# Edits to a minibinder against a PPC domain-containing protein

The target was a PPC domain-containing protein from Candidatus Terrybacteria.

Target sequence: MHVISRYGDTMLLRLVRGEELVETLTAFCGREGISAGWIEGIGAGDRIEISYYDVEKRRYMPTVIEEEFELLNLLGNVALKEEKPFLHLHATAGKKDLSAMGGHLHSLRIAGTGEIRLTKLPGELRRSLDDETGLWLLCPTED

Starting binder sequence: DDLFEFDDEEEQQAFAREARRVAFQYAAENPDPDDGRLNYAIGMIQDYDDMREHLRENPGARRFVERYFRENRR

The two are predicted to dock like this:
Amino acid sequence: MHVISRYGDTMLLRLVRGEELVETLTAFCGREGISAGWIEGIGAGDRIEISYYDVEKRRYMPTVIEEEFELLNLLGNVALKEEKPFLHLHATAGKKDLSAMGGHLHSLRIAGTGEIRLTKLPGELRRSLDDETGLWLLCPTED
Amino acid sequence: DDLFEFDDEEEQQAFAREARRVAFQYAAENPDPDDGRLNYAIGMIQDYDDMREHLRENPGARRFVERYFRENRR
Repeated sequence: MHVISRYGDTMLLRLVRGEELVETLTAFCGREGISAGWIEGIGAGDRIEISYYDVEKRRYMPTVIEEEFELLNLLGNVALKEEKPFLHLHATAGKKDLSAMGGHLHSLRIAGTGEIRLTKLPGELRRSLDDETGLWLLCPTED
Repeated sequence: DDLFEFDDEEEQQAFAREARRVAFQYAAENPDPDDGRLNYAIGMIQDYDDMREHLRENPGARRFVERYFRENRR
């Protein structure tokens, strides 16, 4: 991965062929001390694992797609979960026939490139386990 | 006690992505009667270190993943 530019709190990153998007960005956030941020991007991959999350059953319904695709959008954030950077990302993959599918992103291997904008947010964002939903949700700020 | 120790980042990433797929398969075959906690924990894994910690904490999943890699490694 390369840091292409830095401007204020915004960084443009380029992921290279073979890199795992989630792991690479998580490690970058750890090295940079990023505890709050917004993430968006485009690119191309050749393996993606995504889910829809069934709220009633409180479970992911995962699917793996092993073929080349366009990463049409990547959106999400970085926050602290148990003192570690945690990336919550959704992605849309465009297939060869131009149909699209997407969901909650577990992993994505870069085939061509990944072009990511990471914007640092002030302060810290934290996630905690919510008893009502069973999810690790972003916590409100207590200023 | 460490399973699947790798120093190479490419091997670590390859292990983590395949182990997640297999762990989801284990969770589907062994549903947790208490709201699918095993499945959700797998979905929260971010990297190789998270995967190793998950497998240490979940012996059934660990044994299932170990069997998979033993049967599918050279």

All structures and outcomes below were predicted computationally, and none was verified by experiment.

## Design 1: Phe24 to Tyr

Binder Phe24, in helix 1, lay against target Glu49, Tyr60, Pro62 and His106. Changing it to Tyr was a probable large impairment relative to the starting binder. The variant could not be placed reliably on the target, perhaps because the site did not accommodate an added hydroxyl. The starting binder remained the incumbent.

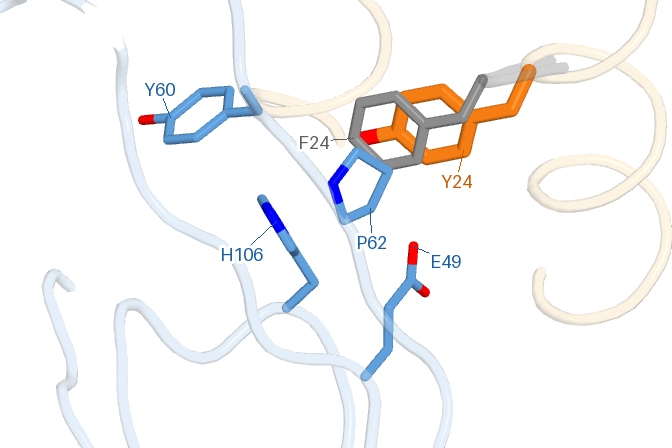
Phe24 to Tyr near target Glu49, Tyr60, Pro62 and His106, with the old side chain gray, the new one orange and target residues blue. Only one of the repeated predictions is pictured each time, with dashes for its possible hydrogen bonds; some don't hold up in repeat predictions, and the text doesn't count them.

## Design 2: Gly43 to Phe

Binder Gly43, in helix 2, grazed target Tyr60, His104 and His106. Checked in silico, Phe here looked like a major downgrade and was rejected. No dependable binding mode emerged. Glycine may have allowed a close approach that a bulky ring obstructed.

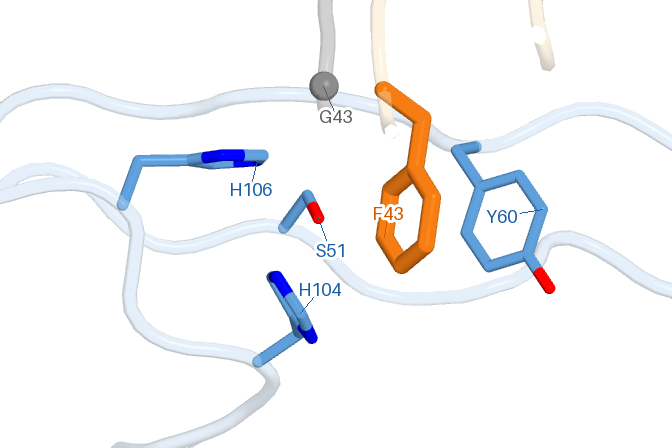
Gly43 to Phe near target Ser51, Tyr60, His104 and His106.

## Design 3: Tyr40 to Phe

Binder Tyr40, in helix 2, rested against target Tyr53, Tyr60, Leu135 and Trp136 and hydrogen-bonded to the Trp136 backbone. With Phe in its place, the binder was predicted to bind less tightly, and the incumbent stood. The ring contacted target Tyr60, Leu129, Gly134, Leu135 and Trp136 but made no hydrogen bond. Nonpolar contact apparently did not compensate for the missing hydroxyl.

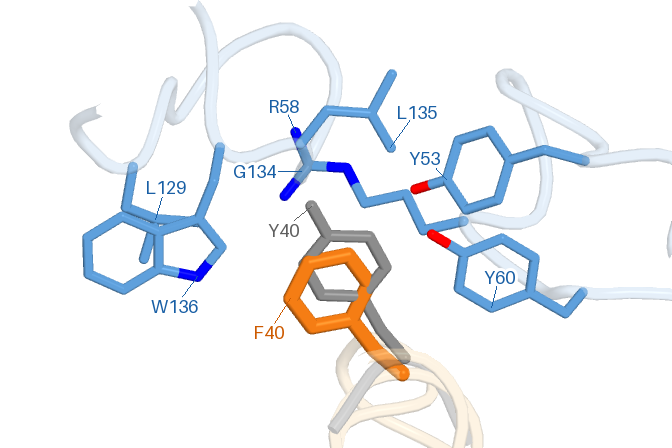
Tyr40 to Phe near target Tyr53, Tyr60, Leu129, Gly134, Leu135 and Trp136.

## Design 4: Gln46 to Glu

Binder Gln46, in the loop after helix 2, contacted target Phe86 and Leu87 and hydrogen-bonded to Thr26 and the Leu87 backbone. Our model estimated that Glu greatly diminished binding, so the edit was dropped. The placement of the variant was uncertain. Glu has nearly the shape of Gln, which suggested that the site needed the amide's hydrogen-bond donor or disfavored a charge.

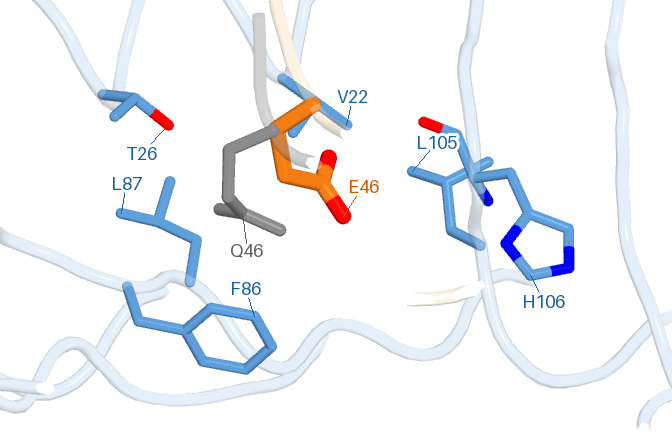
Gln46 to Glu, laid onto the earlier design's pose, near target Val22, Thr26, Phe86 and Leu87.

## Design 5: Gln13 to Gly

Binder Gln13, in helix 1, leaned on target Glu20. Replacing it with Gly probably made a worse binder, and the edit was not kept. Gly13 only brushed target Glu23, while binder Arg17 moved its salt bridge from target Glu20 to Glu23 and drew away from target Arg47 and Arg109. The lost side-chain contact and glycine's poor helix propensity were both plausible causes.

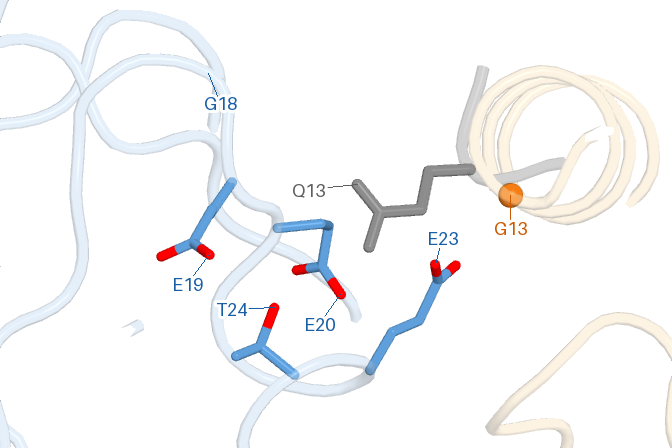
Gln13 to Gly near target Glu19, Glu20, Glu23 and Thr24.

## Design 6: Glu18 to Gly and Asp32 to Tyr

Binder Glu18, in helix 1, made marginal contact with target Arg47, and binder Asp32, in a loop, had no consistent partner. Changing them to Gly and Tyr, respectively, was a probable large impairment, and neither edit was retained. Neither new residue engaged the target consistently. Binder Gly43 gained a backbone hydrogen bond to target His106, but binder Phe24 lost target Tyr60. Glycine may have loosened helix 1, although the contacts did not identify the edit responsible.

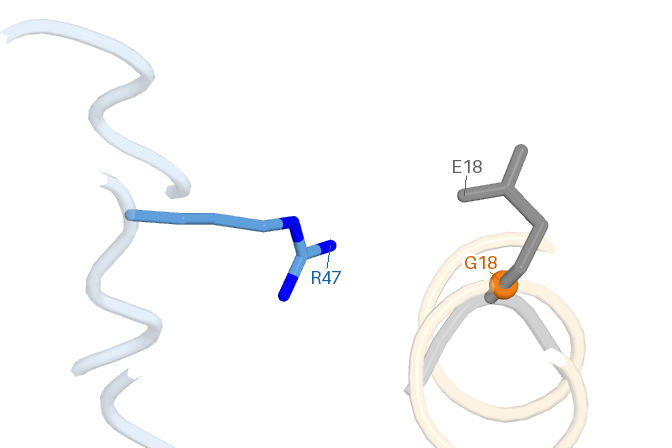
Glu18 to Gly near target Arg47.

## Design 7: Ala16 to Gln and Asn39 to Leu

Binder Ala16, in helix 1, skimmed target Glu23. Binder Asn39, in helix 2, lay against target Arg59 and Tyr60 and hydrogen-bonded to the Tyr60 backbone. In silico, Gln16 with Leu39 looked like a severe downgrade, and the incumbent stayed. No trustworthy complex was obtained. A leucine side chain cannot form the hydrogen bond that Asn made, but this pair alone could not assign the loss.

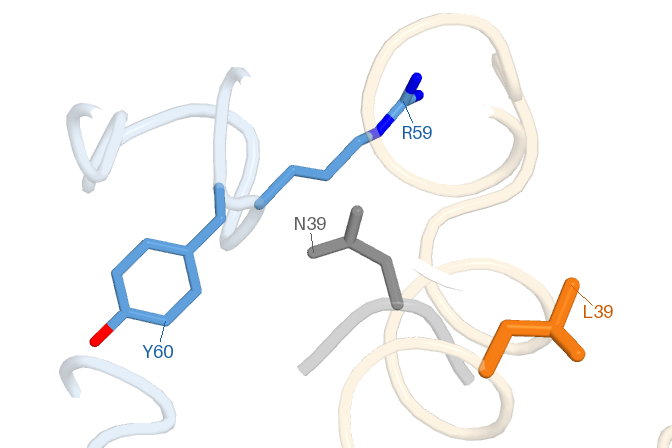
Asn39 to Leu near target Arg59 and Tyr60.

## Design 8: Phe24 to Leu

Binder Phe24 bridged target Glu49, Tyr60, Pro62 and His106. With Leu there, the binder was expected to bind far less tightly, and the edit was discarded. The model did not settle on a reliable position for it. Hydrophobicity alone seemed insufficient at a site that may have required a flat ring.

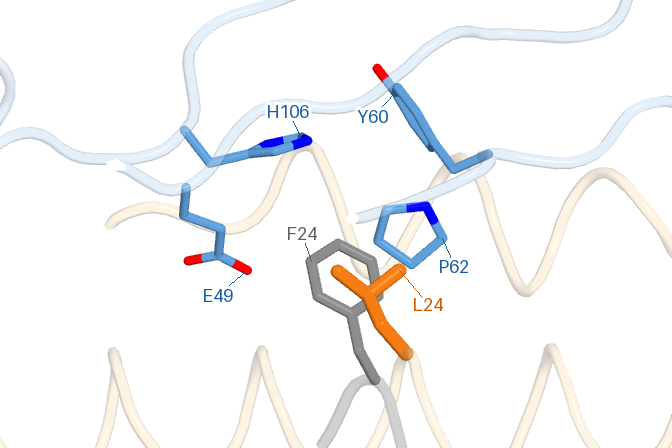
Phe24 to Leu near target Glu49, Tyr60, Pro62 and His106.

## Design 9: Tyr40 to Gln

Binder Tyr40 contacted target Tyr53, Tyr60, Leu135 and Trp136, with a hydrogen bond to the Trp136 backbone. Our model estimated that Gln boosted binding, and this design became the incumbent. Gln40 gave up those contacts, touching target Gly134 and hydrogen-bonding to the backbone of target Arg58. Taken with the Phe variant, this suggested that a polar group able to reach the target backbone mattered more here than an aromatic ring.

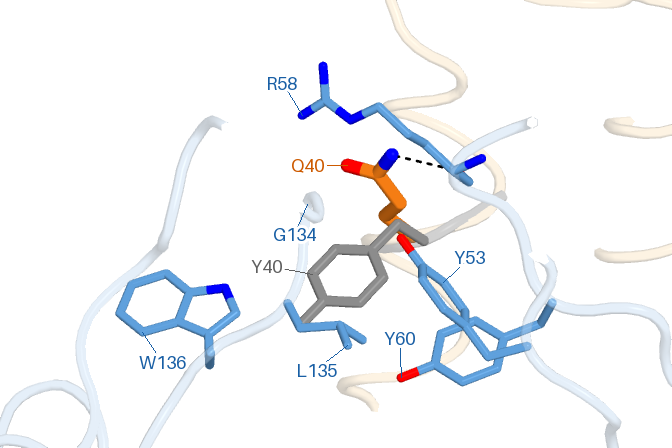
Tyr40 to Gln near target Tyr53, Arg58, Tyr60, Gly134, Leu135 and Trp136.

## Design 10: Glu18 to Trp and Gln40 to Glu

In the incumbent, binder Glu18 formed a salt bridge with target Arg47, and binder Gln40 met target Gly134 and the Arg58 backbone. Trp18 with Glu40 probably made a much worse binder, and the pair was rejected. The predicted arrangement was unreliable. Trp could not form the salt bridge and Glu lacked the amide donor, so either edit could have been responsible.

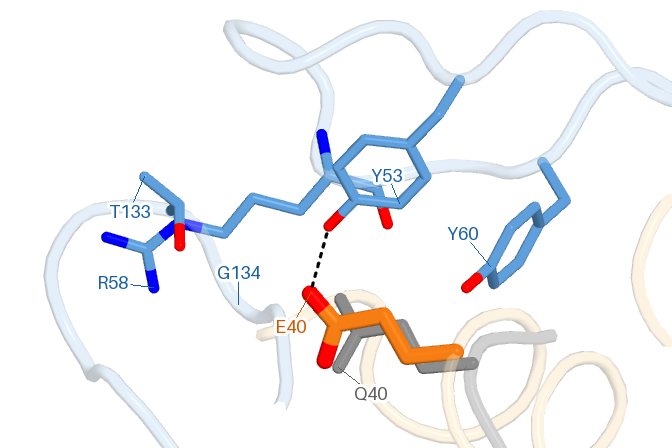
Gln40 to Glu near target Tyr53, Arg58, Tyr60, Thr133 and Gly134.

## Design 11: Arg17 to Gln

Binder Arg17, in helix 1, formed a salt bridge with target Glu20 but also pressed against the positively charged target Arg47 and Arg109. Changing it to Gln was a probable improvement, and the edit joined Gln40 in the incumbent. Gln17 lay against target Glu20, while binder Gln13 gained hydrogen bonds to target Thr24 and the Glu20 backbone. Relief of charge repulsion, together with those bonds, likely outweighed the lost salt bridge.

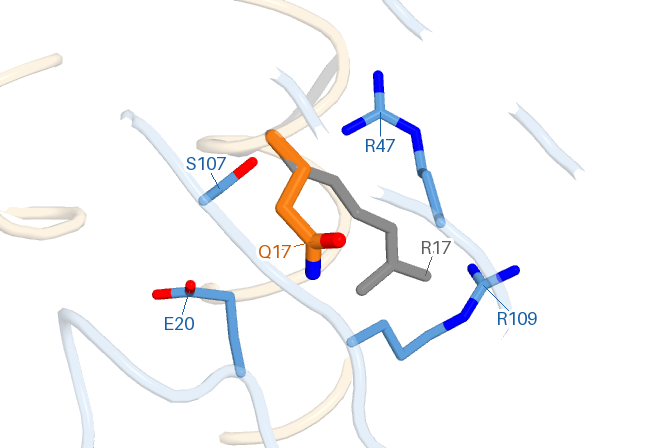
Arg17 to Gln near target Glu20, Arg47, Ser107 and Arg109.

## Design 12: Met44 to Asp and Asp47 to Ser

Binder Met44, in helix 2, contacted target Lys81, Phe86 and Trp136, and binder Asp47, in the following loop, touched target Glu23. In silico, Asp44 with Ser47 looked like an upgrade, and both entered the incumbent.

Asp44 formed a salt bridge with target Lys81, hydrogen-bonded to target Tyr60 and stayed against Phe86. Ser47 still touched target Glu23, without the opposing negative charge. Binder Gly43 gained a backbone hydrogen bond to target His106, and binder Gln46 picked up contact with target Val22 and Leu87. Better charge matching was plausible at both positions, but neither edit was tested alone.

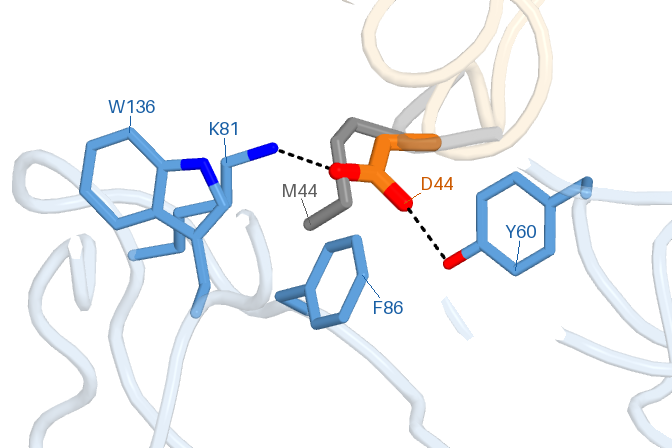
Met44 to Asp near target Tyr60, Lys81, Phe86 and Trp136.

## Design 13: Asn39 to Leu

Binder Asn39 still contacted target Arg59 and Tyr60 and hydrogen-bonded to the Tyr60 backbone. With Leu as the only edit, the binder was predicted to bind much less tightly, leaving the incumbent in place.

Leu39 made no lasting target contact. Binder Gln40 left target Arg58 and Gly134 for Arg59 and the Tyr60 backbone, binder Ala27 gained a backbone hydrogen bond to target Arg59, and binder Arg20 lost its bond to the target His106 backbone. This rearrangement suggested that the Asn39 amide had held helix 2 in register.

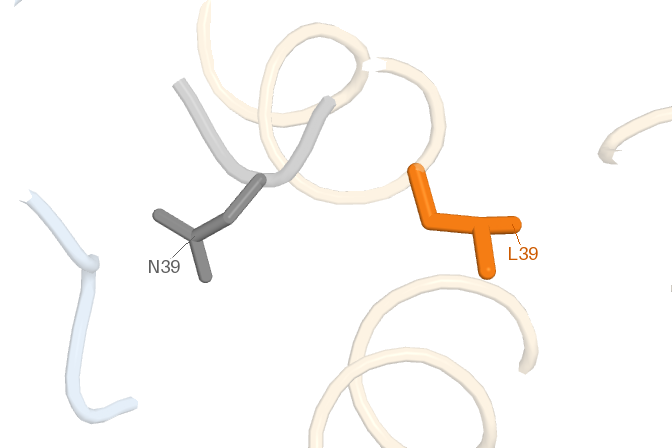
Asn39 to Leu, with the old binder laid onto the new pose and no target residue close enough to be drawn.

## Design 14: Gln13 to Met and Asn39 to Ile

Binder Gln13 hydrogen-bonded to target Thr24 and the Glu20 backbone, and binder Asn39 to the target Tyr60 backbone. Our model estimated that Met13 with Ile39 sharply diminished binding, so neither was kept. Met13 only grazed target Glu20, Glu23 and Thr24. Ile39 lay against target Arg59 and Tyr60 without the hydrogen bond, and binder Gln40 exchanged its bond to target Arg58 for contact with Tyr60. Losing amide hydrogen bonds was the likely cause, though each edit's share was unknown.

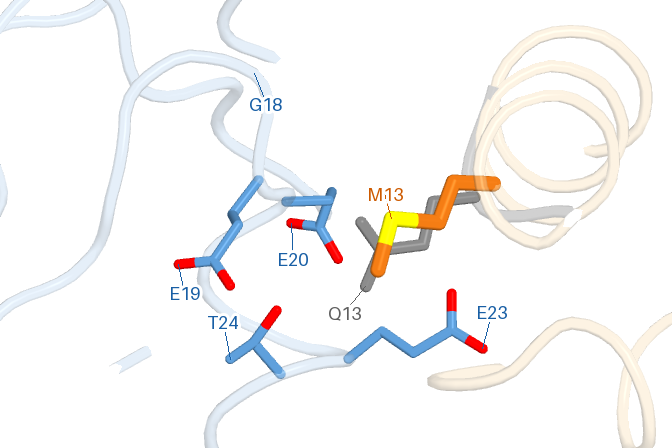
Gln13 to Met near target Glu19, Glu20, Glu23 and Thr24.

## Design 15: Gln17 to Trp and Gly43 to Val

Binder Gln17 touched target Glu20 and used its backbone to hydrogen-bond to target Arg47, while the binder Gly43 backbone bonded to target His106. Trp17 with Val43 probably made a far worse binder, and the incumbent stood.

Trp17 contacted target Glu20, Arg47 and Arg109, and Val43 contacted target Tyr60 and His104, but both backbone bonds disappeared. Binder Arg20 lost its bond to the target His106 backbone, binder Phe24 lost target Tyr60, and binder Asp44 neared the like-charged target Glu82. Added bulk at either position may have displaced the helices.

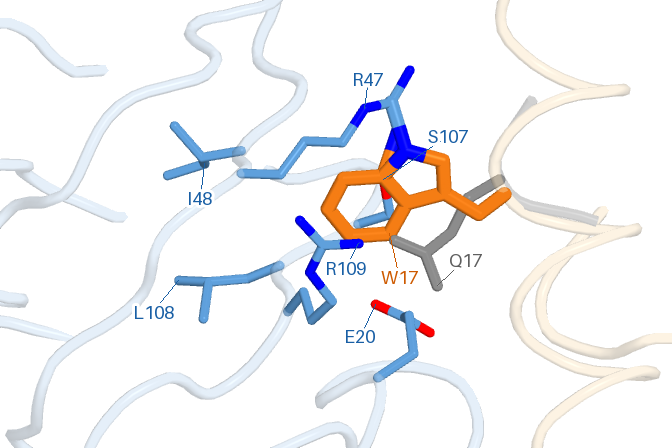
Gln17 to Trp near target Glu20, Arg47, Ser107 and Arg109.

## Design 16: Phe24 to Tyr

Binder Phe24 retained its contacts with target Glu49, Tyr60, Pro62 and His106 in the incumbent. On this background, Tyr was a probable large impairment and was not adopted. Tyr24 touched only target Pro62. Binder Gln13 lost its hydrogen bonds, binder Gln17 shifted from target Glu20 to Arg47, and binder Glu53 gained a salt bridge with target Lys84. The hydroxyl apparently unseated the ring and moved helix 1 with it.

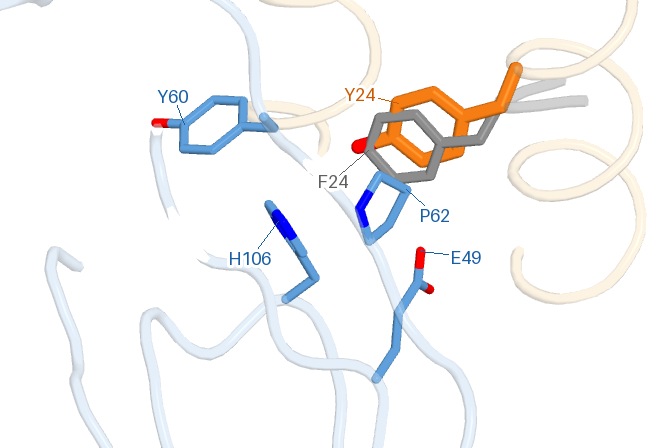
Phe24 to Tyr near target Glu49, Tyr60, Pro62 and His106.

## Design 17: Phe24 to Ala and Asp44 to Glu

Binder Phe24 occupied the site beside target Tyr60 and Pro62, while binder Asp44 engaged target Tyr60, Lys81 and Phe86. In silico, Ala24 with Glu44 looked like a major downgrade, and both were dropped. No credible docking arrangement resulted. Removal of the ring was a likely cause given the other edits at position 24, so the effect of the longer acid remained unresolved.

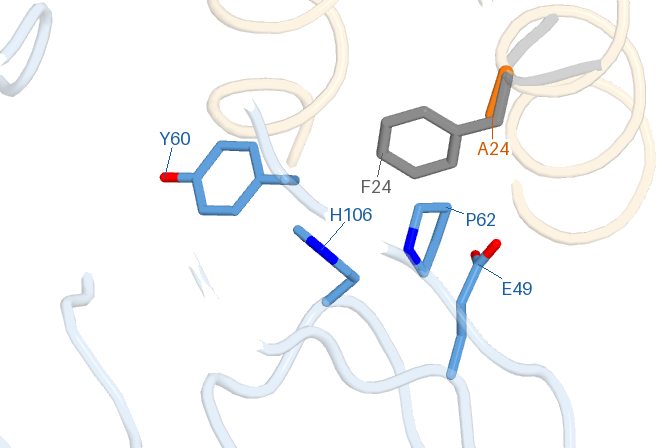
Phe24 to Ala, laid onto the earlier design's pose, near target Glu49, Tyr60, Pro62 and His106.

## Design 18: Phe24 to Thr

The binder Phe24 ring spanned target Glu49, Tyr60, Pro62 and His106. With Thr instead, the binder was expected to bind far less tightly, and Phe was retained. The variant's position on the target could not be established. A short, polar, branched side chain presumably could not fill the space left by the ring.

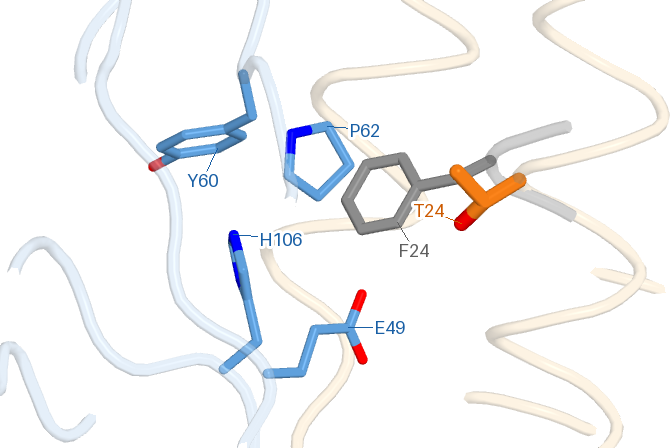
Phe24 to Thr near target Glu49, Tyr60, Pro62 and His106.

## Design 19: Asp34 to Asn

Binder Asp34, in the loop before helix 2, had only slight contact with target Arg58. Our model estimated that Asn left binding about the same, and the incumbent was kept. Asn34 had no persistent target contact, so the charge at this peripheral position seemed to contribute little.

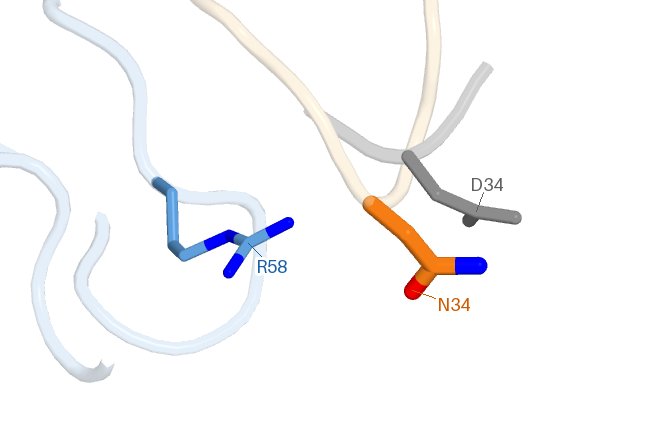
Asp34 to Asn near target Arg58.

## The resulting binder

Design 12 was the best overall. It carried Arg17 to Gln, Tyr40 to Gln, Met44 to Asp and Asp47 to Ser. It was predicted to bind far better than the starting binder, and its interface was modelled with confidence.

Final binder sequence: DDLFEFDDEEEQQAFAQEARRVAFQYAAENPDPDDGRLNQAIGDIQSYDDMREHLRENPGARRFVERYFRENRR

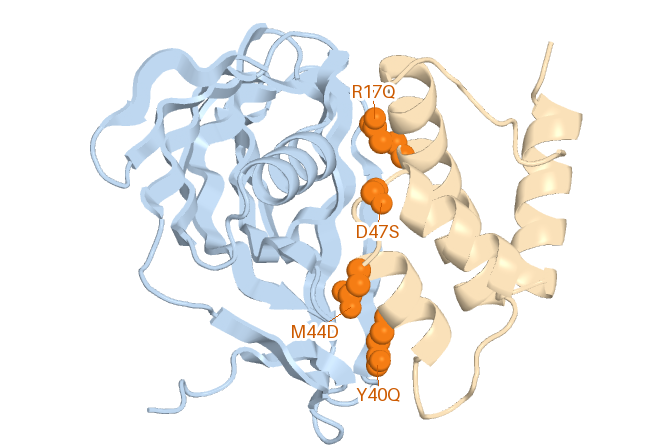
The final complex, with the target pale blue, the binder pale orange and side chains that differ from the start shown as orange spheres.

## What the predictions favored

On binder helix 1, the predictions favored Phe24 against target Glu49, Tyr60, Pro62 and His106; Tyr, Leu and Thr each fared far worse. They favored neutral amides at binder positions 13 and 17, near target Glu20. Binder Glu18 and Arg20 supplied salt bridges to target Arg47 and Glu49, respectively, although neither was edited alone.

Further along the binder, the preferred side chains were amides that reached the target backbone: Asn39 to Tyr60, Gln40 to Arg58 and Gln46 to Leu87. Binder position 43 did best as Gly, close to target His106. Binder Asp44 beside target Lys81 and binder Ser47 beside target Glu23 were favored as a pair.

The changes to avoid, according to the predictions, were replacing the binder's hydrogen-bonding amides with nonpolar residues, charging position 46, adding bulk at position 43, putting Gly into helix 1, and placing a positive charge beside target Arg47 and Arg109.